The target is 6-carboxy-5,6,7,8-tetrahydropterin synthase.

Target sequence: MYAVEVRDHIMIAHSFKGAVFGPAQALHGATFVIDAAIMADTLDANAVVVDIGRAHEVLKGVLEPLNYKNLDTIPELAGKNTTTEFLTRHVYDRLAEAARDGKLGREGRDLKAIRVTISESHLARAWYEAPLWPGA

Starting antibody Fv, with heavy and light chains each numbered sequentially: VH: EVQLVQSGAEVKKPGESLKISCKGSGYTFTDYWIGWVRQMPGKGLEWMGIIFPDDSITRYSPSFQGQVTISADKSITTAYLQWSSLKASDTAMYYCARLKIGESSLDLDLWGQGTLVTVSS VL: DIVMTQTPLSSPVTLGQPASISCRSSQSINPQVAFNGVSWLQQRPGQPPRLLIYETSKRASGVPDRFSGSGAGTDFTLKISRVEAEDVGVYYCMQFHNEAATFGGGTKVEIK

Structure prediction before any mutation:
């Protein structure tokens, strides 16, 4: 399986509910580094998985509603603990929709899976990976 | 002993190239954005751009896009500001500063001592 | 394009008297935008800027309690309750929006 990976960054503020989170229960800021790996069993006629420029544009579009935002105020995120793990799935879902719709510049059926990895520091990261076509 | 230490003053002629440095110490350099700020003689502060040293992703102020190059070498905890061809109007004090992400503001919480660049014929 | 408008440009003050500096952001109020607070920087003569106030009203480490910040919406204030000789310098407000910091034009505090 081939993969091409693109990266972007967001700066956000958020808070968590629950005593287990300690100081993170208060509003706090963070930089998140987001890596999106797009996977296929085959290369296209240009010998690529997808065009990197197009992949960057799609990722930027998915992240733009989050960047420089207080995530607690975003309606679809309100009341949720927007942990690094939670955000990997949130970003995956929007990238997967774009990929299925051919917005990465290749037929969605020609792509196999996406993995989203998010780092809050150089010490730890979380990821979510799933096939674009479940049951295939 | 958390500090940013900049390279020394420079005297240059128009058309010459220049690369000035900003070395961070006493903290995890790759965890923070580093910004560059220009202060022209007798003037206020102007934002130039920012870099994330871990992967060297940069974001420039529109006024400085294409005018300077911001870079970093994380192996020696150093950020750089570079001109390919200096102009007399580049005469200024240049500061590097660390960006701290707060709950309600983004703050330049640590400043270098500055590098004076003088460009004259 | 965000503008930070700072007043006054110069504030000559008698030692021991208060000083007040205003800063106004041209940014529209948007409750979803993070980082709407301001920071205040002090630049003493011949020195680099240093952080005085962050998150609108919190003093940075080592900053005397005679410095206080306040503000709401787009209007922000830095106050020095009793000006001392070491407070001479230029004060800047700053707000970071999207990809850039925007600085106020500066206020020179001096002893008359």
């Amino acid at each position: 399986m081939y993969a091409v990976e693109v990266r972007d960054h967001i700066m956000i503020a958020h808070s968590f509910k629950g005593a287990v989170f300690g100081p993170a229960q208060a509003l706090h800021g963070a930089t998140f580094v987001i890596d999106a790996a797009i996977m296929a069993d085959t290369l296209d006629a240009n010998a690529v998985v997808v065009d990197i420029g197009r992949a960057h544009e799609v990722l930027k579009g998915v992240l733009e509603p989050l960047n420089y935002k207080n995530l607690d105020t975003i309606p679809e995120l309100a009341g949720k603990n927007t942990t690094t793990e939670f955000l990997t799935r949130h970003v995956y879902d929007r990238l997967a929709e774009a990929a299925r719709d051919g917005k990465l510049g290749r037929e969605g059926r020609d792509l196999k899976a996406i993995r989203v990895t998010i780092s809050e520091s150089h010490l730890a990261r979380a990821w979510y990976e799933a096939p674009l076509w479940p049951g295939a | 002993e958390v500090q940013l230490v900049q390279s020394g003053a420079e005297v240059k002629k128009p058309g010459e190239s220049l690369k000035i440095s900003c070395k961070g110490s006493g903290y995890t350099f790759t965890d923070y954005w580093i910004g560059w700020v220009r202060q022209m003689p007798g003037k206020g502060l102007e934002w130039m751009g920012i870099i994330f040293p871990d992967d060297s992703i940069t974001r420039y102020s529109p006024s400085f896009q294409g005018q300077v190059t911001i870079s970093a070498d994380k192996s020696i905890t150093t950020a750089y500001l570079q001109w390919s061809s200096l102009k007399a109007s580049d005469t200024a004090m240049y500061y590097c500063a660390r960006l701290k992400i707060g709950e309600s503001s983004l703050d330049l919480d640590l400043w270098g001592q500055g590098t004076l660049v003088t460009v004259s014929s | 394009d965000i503008v930070m408008t700072q007043t006054p440009l110069s504030s000559p003050v008698t030692l021991g008297q208060p000083a007040s500096i205003s800063c106004r952001s041209s940014q529209s109020i948007n409750p979803q935008v993070a980082f709407n607070g301001v920071s205040w920087l002090q630049q003493r003569p011949g020195q680099p800027p240093r952080l005085l106030i962050y998150e609108t009203s919190k003093r940075a480490s080592g900053v005397p309690d005679r410095f206080s910040g306040s503000g709401a919406g787009t209007d922000f204030t830095l106050k020095i309750s009793r000006v001392e000789a070491e407070d001479v310098g230029v004060y800047y407000c700053m707000q970071f929006h999207n990809e850039a910091a925007t600085f106020g034009g500066g206020t020179k505090v001096e002893i008359k």

All structures and outcomes described here are computed predictions, and none has been measured experimentally.

## Light N98→D

Light N98 rests against target Y68 and hydrogen-bonds to it through its backbone. In terms of predicted binding, N98→D leaves the mutant on par with the starting design, which remains the current lead. The aspartate only grazes Y68, so the original contact seems dispensable, or is offset as heavy L106 meets that ring.

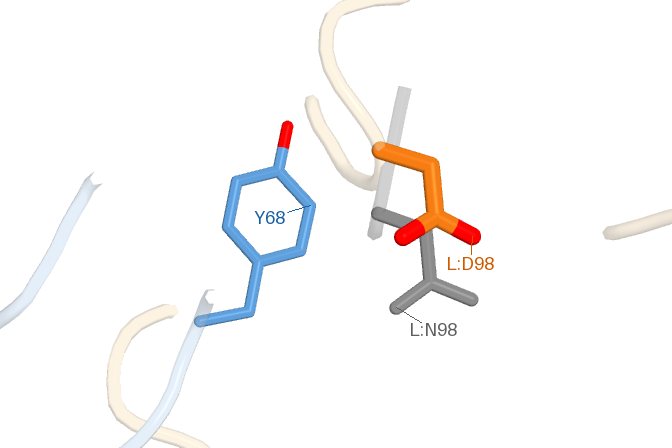
Light N98→D beside target Y68, with the old side chain gray, the new one orange and the target blue. The close-ups each come from a single predicted structure, whose polar contacts are dashed; the text follows the consensus of the predictions, so the two can differ.

## Light E99→F

Light E99 packs against target Y68 and hydrogen-bonds to it. With E99→F, binding drops sharply, per the model. The mutant cannot be placed reliably on the target, so the cause is uncertain, though a bulky ring may fit poorly here.

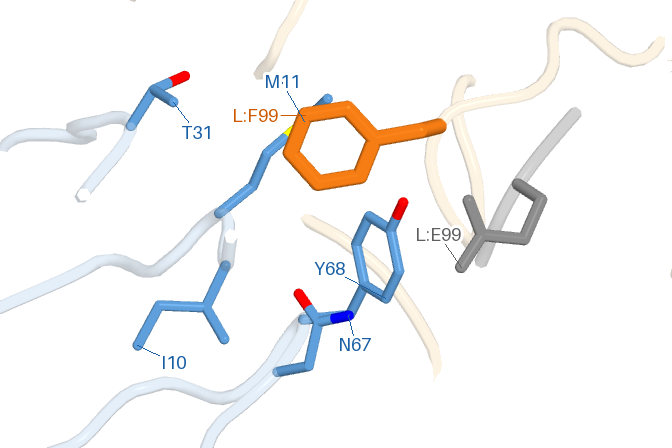
Light E99→F, laid onto the earlier pose, near target M11, N67 and Y68.

## Heavy T30→H + light A34→D

Heavy T30 brushes target H122, while light A34 makes a backbone hydrogen bond with target Y68 and lies against K69 and N70. With both edits in place, the target is predicted to be engaged less well than by the current lead. The histidine packs against H122 and the aspartate forms a salt bridge with K69, but hydrogen bonds from heavy D31 to H122 and light Q32 to N70 disappear. The new contacts may not repay those they displace.

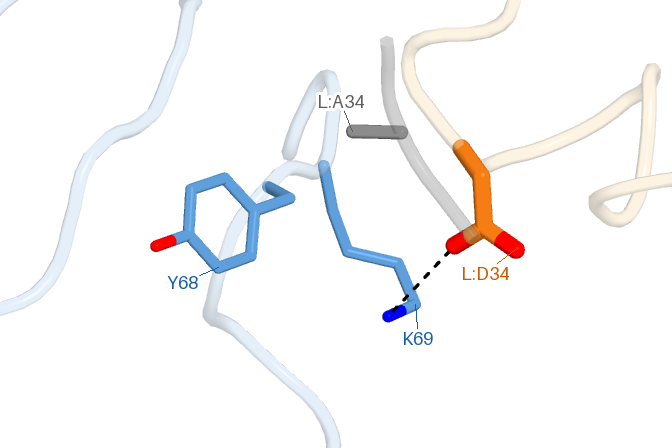
Light A34→D by target Y68 and K69, with the old binder laid onto the new pose.

## Heavy T28→R + light P31→Y

Heavy T28 sits against target H122, and light P31 just reaches target T73. The pair greatly weakens computed binding. The arginine hydrogen-bonds to H122, while the tyrosine finds no lasting partner. Heavy D31 and W33 lose their hydrogen bonds to target H122 and T31, a plausible cost that cannot be assigned to either edit alone.

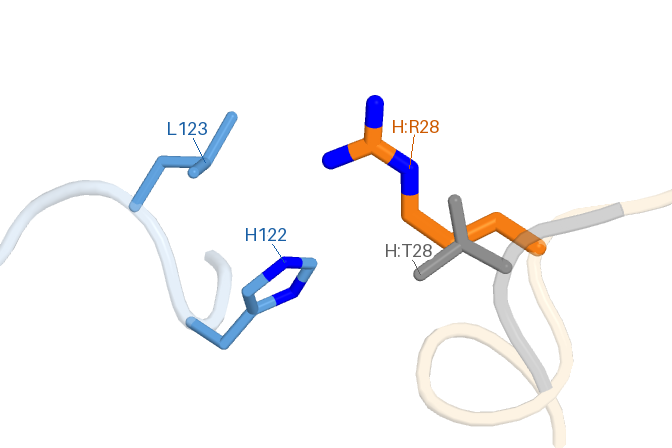
Heavy T28→R with target H122 and L123.

## Heavy E103→L + light N98→R

Heavy E103 leans on target L27, and light N98 on target Y68. Together, the edits push predicted binding downward. The leucine reaches target H28 as well as L27, and the arginine keeps to Y68 while forming a salt bridge with target E64. These apparent gains do not explain the decline.

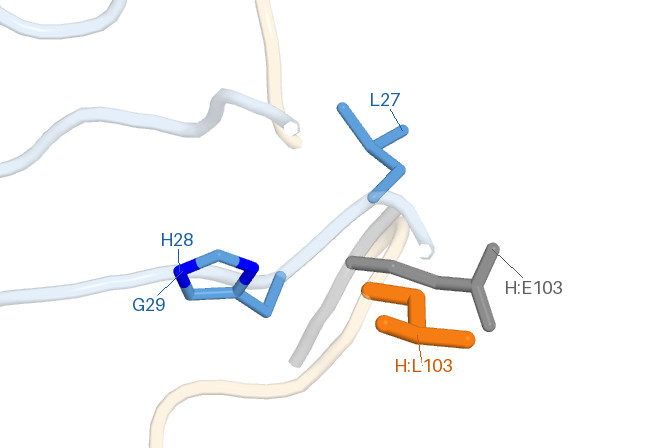
Heavy E103→L alongside target L27, H28 and G29.

## Light F35→Y + N98→G

Light F35 nestles among target M11, I12, A13 and Y68, the last shared with light N98. Following these edits, the modelled complex is less stable. The tyrosine hydrogen-bonds to the I12 backbone but no longer packs against I12 or A13, and the glycine hardly meets Y68. Since light N98→D gives up similar contact harmlessly, suspicion falls on the added hydroxyl in a nonpolar patch, although glycine could also loosen its loop.

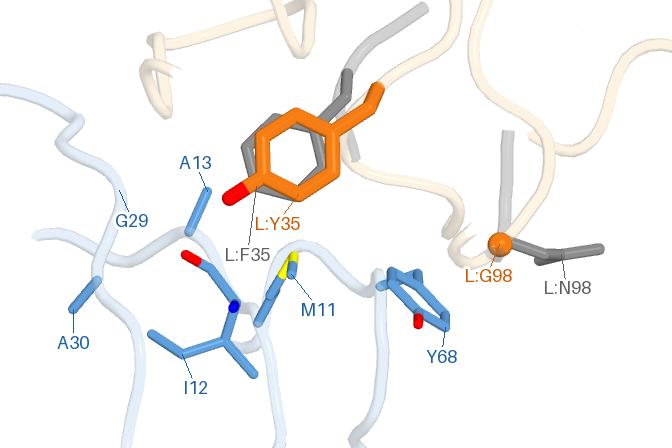
Light F35→Y + N98→G among target M11, I12, A13 and Y68.

## Light A34→E + N98→H

Light A34 lies along target Y68 to N70, and light N98 also touches Y68. For binding, these edits are expected to make the mutant far inferior to the current lead. No trustworthy pose emerges. Both mutants with an acid at light 34 fare poorly, hinting that a small residue suits this close backbone approach, but each carries a second edit.

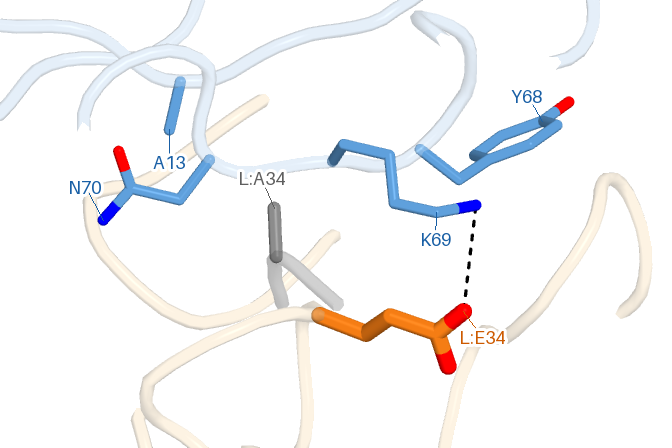
Light A34→E near target A13, Y68, K69 and N70.

## Light V33→Q + H97→Y

Light V33 skims target Y68, K69 and N70, whereas light H97 has no consistent target contact. With this pair, binding rises, per the model, and the mutant becomes the current lead. The new tyrosine packs against Y68, while the glutamine remains marginal in this comparison. The larger aromatic probably extends the packing around Y68, although the edits are not tested separately.

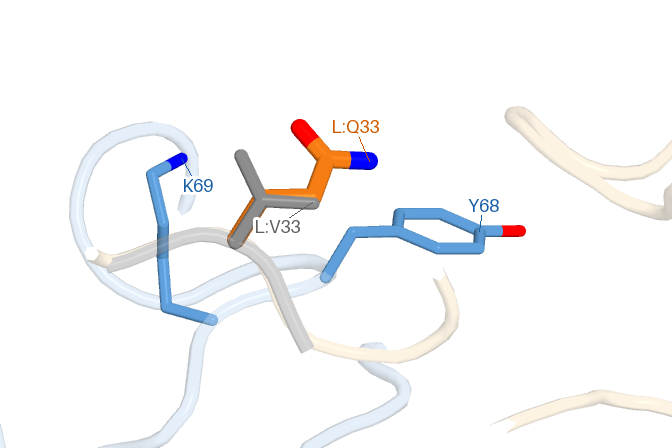
Light V33→Q next to target Y68 and K69.

## Heavy I57→Y

Heavy I57 contacts H9 on a target strand. With I57→Y in place, the target is predicted to be engaged better than by the current lead, and the edit is carried forward. The tyrosine retains the H9 contact, and heavy W33 regains packing against target T31 that lapses in the preceding mutant. A flat ring may cover the histidine better than a branched chain, apparently outweighing a new approach of heavy R59 to the like-charged target K60.

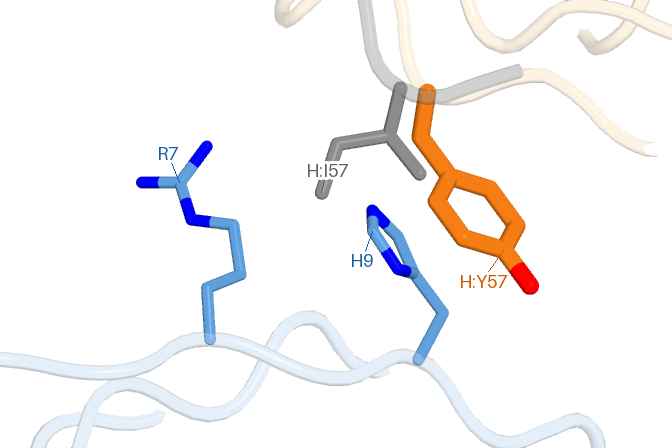
Heavy I57→Y with target R7 and H9.

## Light Q32→E + Y97→H

In the current lead, light Q32 hydrogen-bonds to the backbones of target N70 and T73, and light Y97 rests on target Y68. The edits weaken predicted binding. The glutamate keeps the N70 bond and touches target K69 but lets go of T73, while the restored histidine scarcely reaches Y68. Light Q33 also loses a hydrogen bond to Y68, and light F96 leaves target M11. This fits a useful role for the tyrosine, though losing the glutamine's hydrogen-bond donor may matter too.

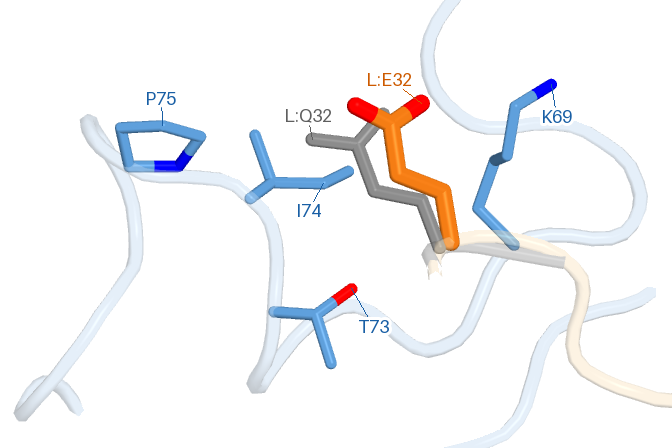
Light Q32→E beside target K69, T73, I74 and P75.

## Heavy I101→L + L106→I

Heavy I101 covers target M11 and G29 to T31, and heavy L106 contacts target M11 and Y68. In essence, exchanging these isomers pushes computed binding upward, and both edits join the current lead. The leucine keeps M11, G29 and A30, while the isoleucine largely withdraws. Heavy G102 gains a backbone hydrogen bond with target G29, light F35 also reaches G29, and heavy D31 meets target S121. The altered branching may let the loop settle closer to the strand.

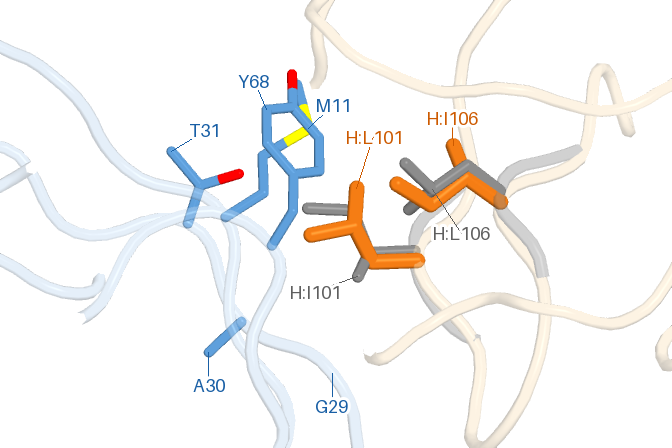
Heavy I101→L + L106→I among target M11, G29, A30, T31 and Y68.

## Heavy E103→Y + light F35→V

Heavy E103 touches target L27, while light F35 now spans target M11, I12, A13, G29 and Y68. Following these edits, the predicted complex is far less stable. The tyrosine still meets L27, but the valine holds no steady contact, and light Q32 and Q33 lose hydrogen bonds to target T73 and Y68. Removal of the phenyl ring is the likelier cause, as valine seems too short to fill its place.

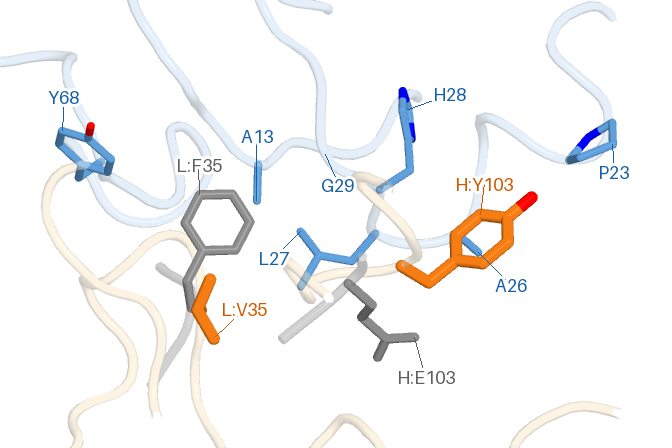
Heavy E103→Y + light F35→V with target A13, L27, G29 and Y68.

## Heavy F52→L + G102→I

Heavy F52 lies across target H9, T31 and V33, and heavy G102 pairs its backbone with target G29. In predicted binding, the mutant is far inferior to the current lead. The leucine only brushes H9 and V33, and the isoleucine loses the G29 bond. Reduced aromatic coverage and a branched residue replacing a flexible glycine could each contribute.

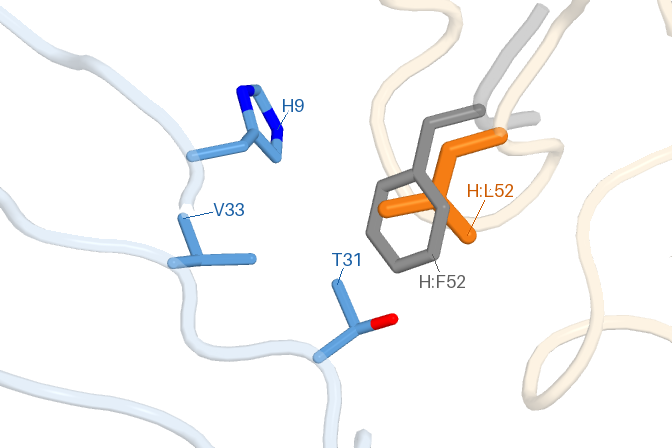
Heavy F52→L facing target H9, T31 and V33.

## Heavy E103→Q

Heavy E103 packs against target L27 and forms no salt bridge with the target. With E103→Q, binding holds steady, per the model, and the edit is not retained. The glutamine keeps the packing and hydrogen-bonds to the L27 backbone, while heavy D31 slips off target S121. The negative charge thus appears unnecessary.

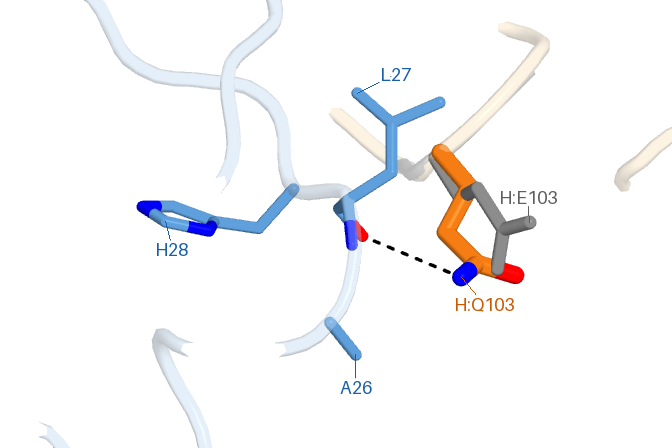
Heavy E103→Q near target A26, L27 and H28.

## What the predictions favor

The best design carries light V33→Q + H97→Y and heavy I57→Y + I101→L + L106→I, and is predicted to bind far better than the start.

Its sequence: VH: EVQLVQSGAEVKKPGESLKISCKGSGYTFTDYWIGWVRQMPGKGLEWMGIIFPDDSYTRYSPSFQGQVTISADKSITTAYLQWSSLKASDTAMYYCARLKLGESSIDLDLWGQGTLVTVSS VL: DIVMTQTPLSSPVTLGQPASISCRSSQSINPQQAFNGVSWLQQRPGQPPRLLIYETSKRASGVPDRFSGSGAGTDFTLKISRVEAEDVGVYYCMQFYNEAATFGGGTKVEIK

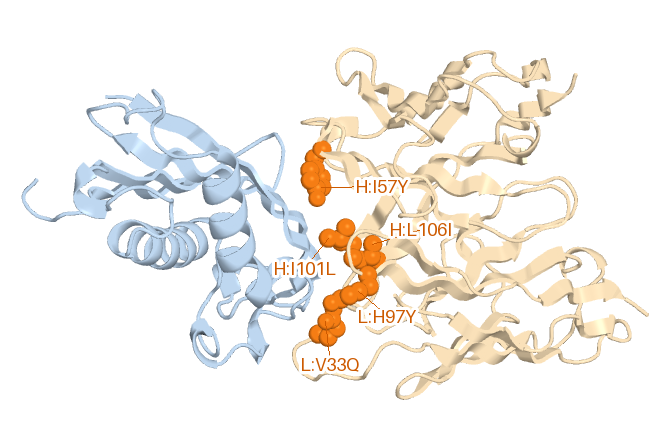
The final complex, with the target pale blue, the binder pale orange and side chains differing from the start as orange spheres.

Over the target strands bearing H9, M11 and G29 to V33, the predictions favor broad nonpolar coverage: aromatics at heavy 33, 52 and 57, phenylalanine at light 35, and leucine at heavy 101 paired with isoleucine at 106. Around target Y68 and its loop, they favor tyrosine at light 97, glutamate at light 99 and glutamines at light 32 and 33. Small residues at light 34 and heavy 102 appear to suit backbone pairing, while heavy D55 and D31 supply polar links to target R7 and H122.

Conservative polar edits are tolerated at light 98 and heavy 103. The predictions disfavor phenylalanine at light 99 and, on the less direct evidence of paired edits, shrinking the central aromatics, enlarging the small backbone-pairing residues, or adding charged contacts at the expense of existing hydrogen bonds.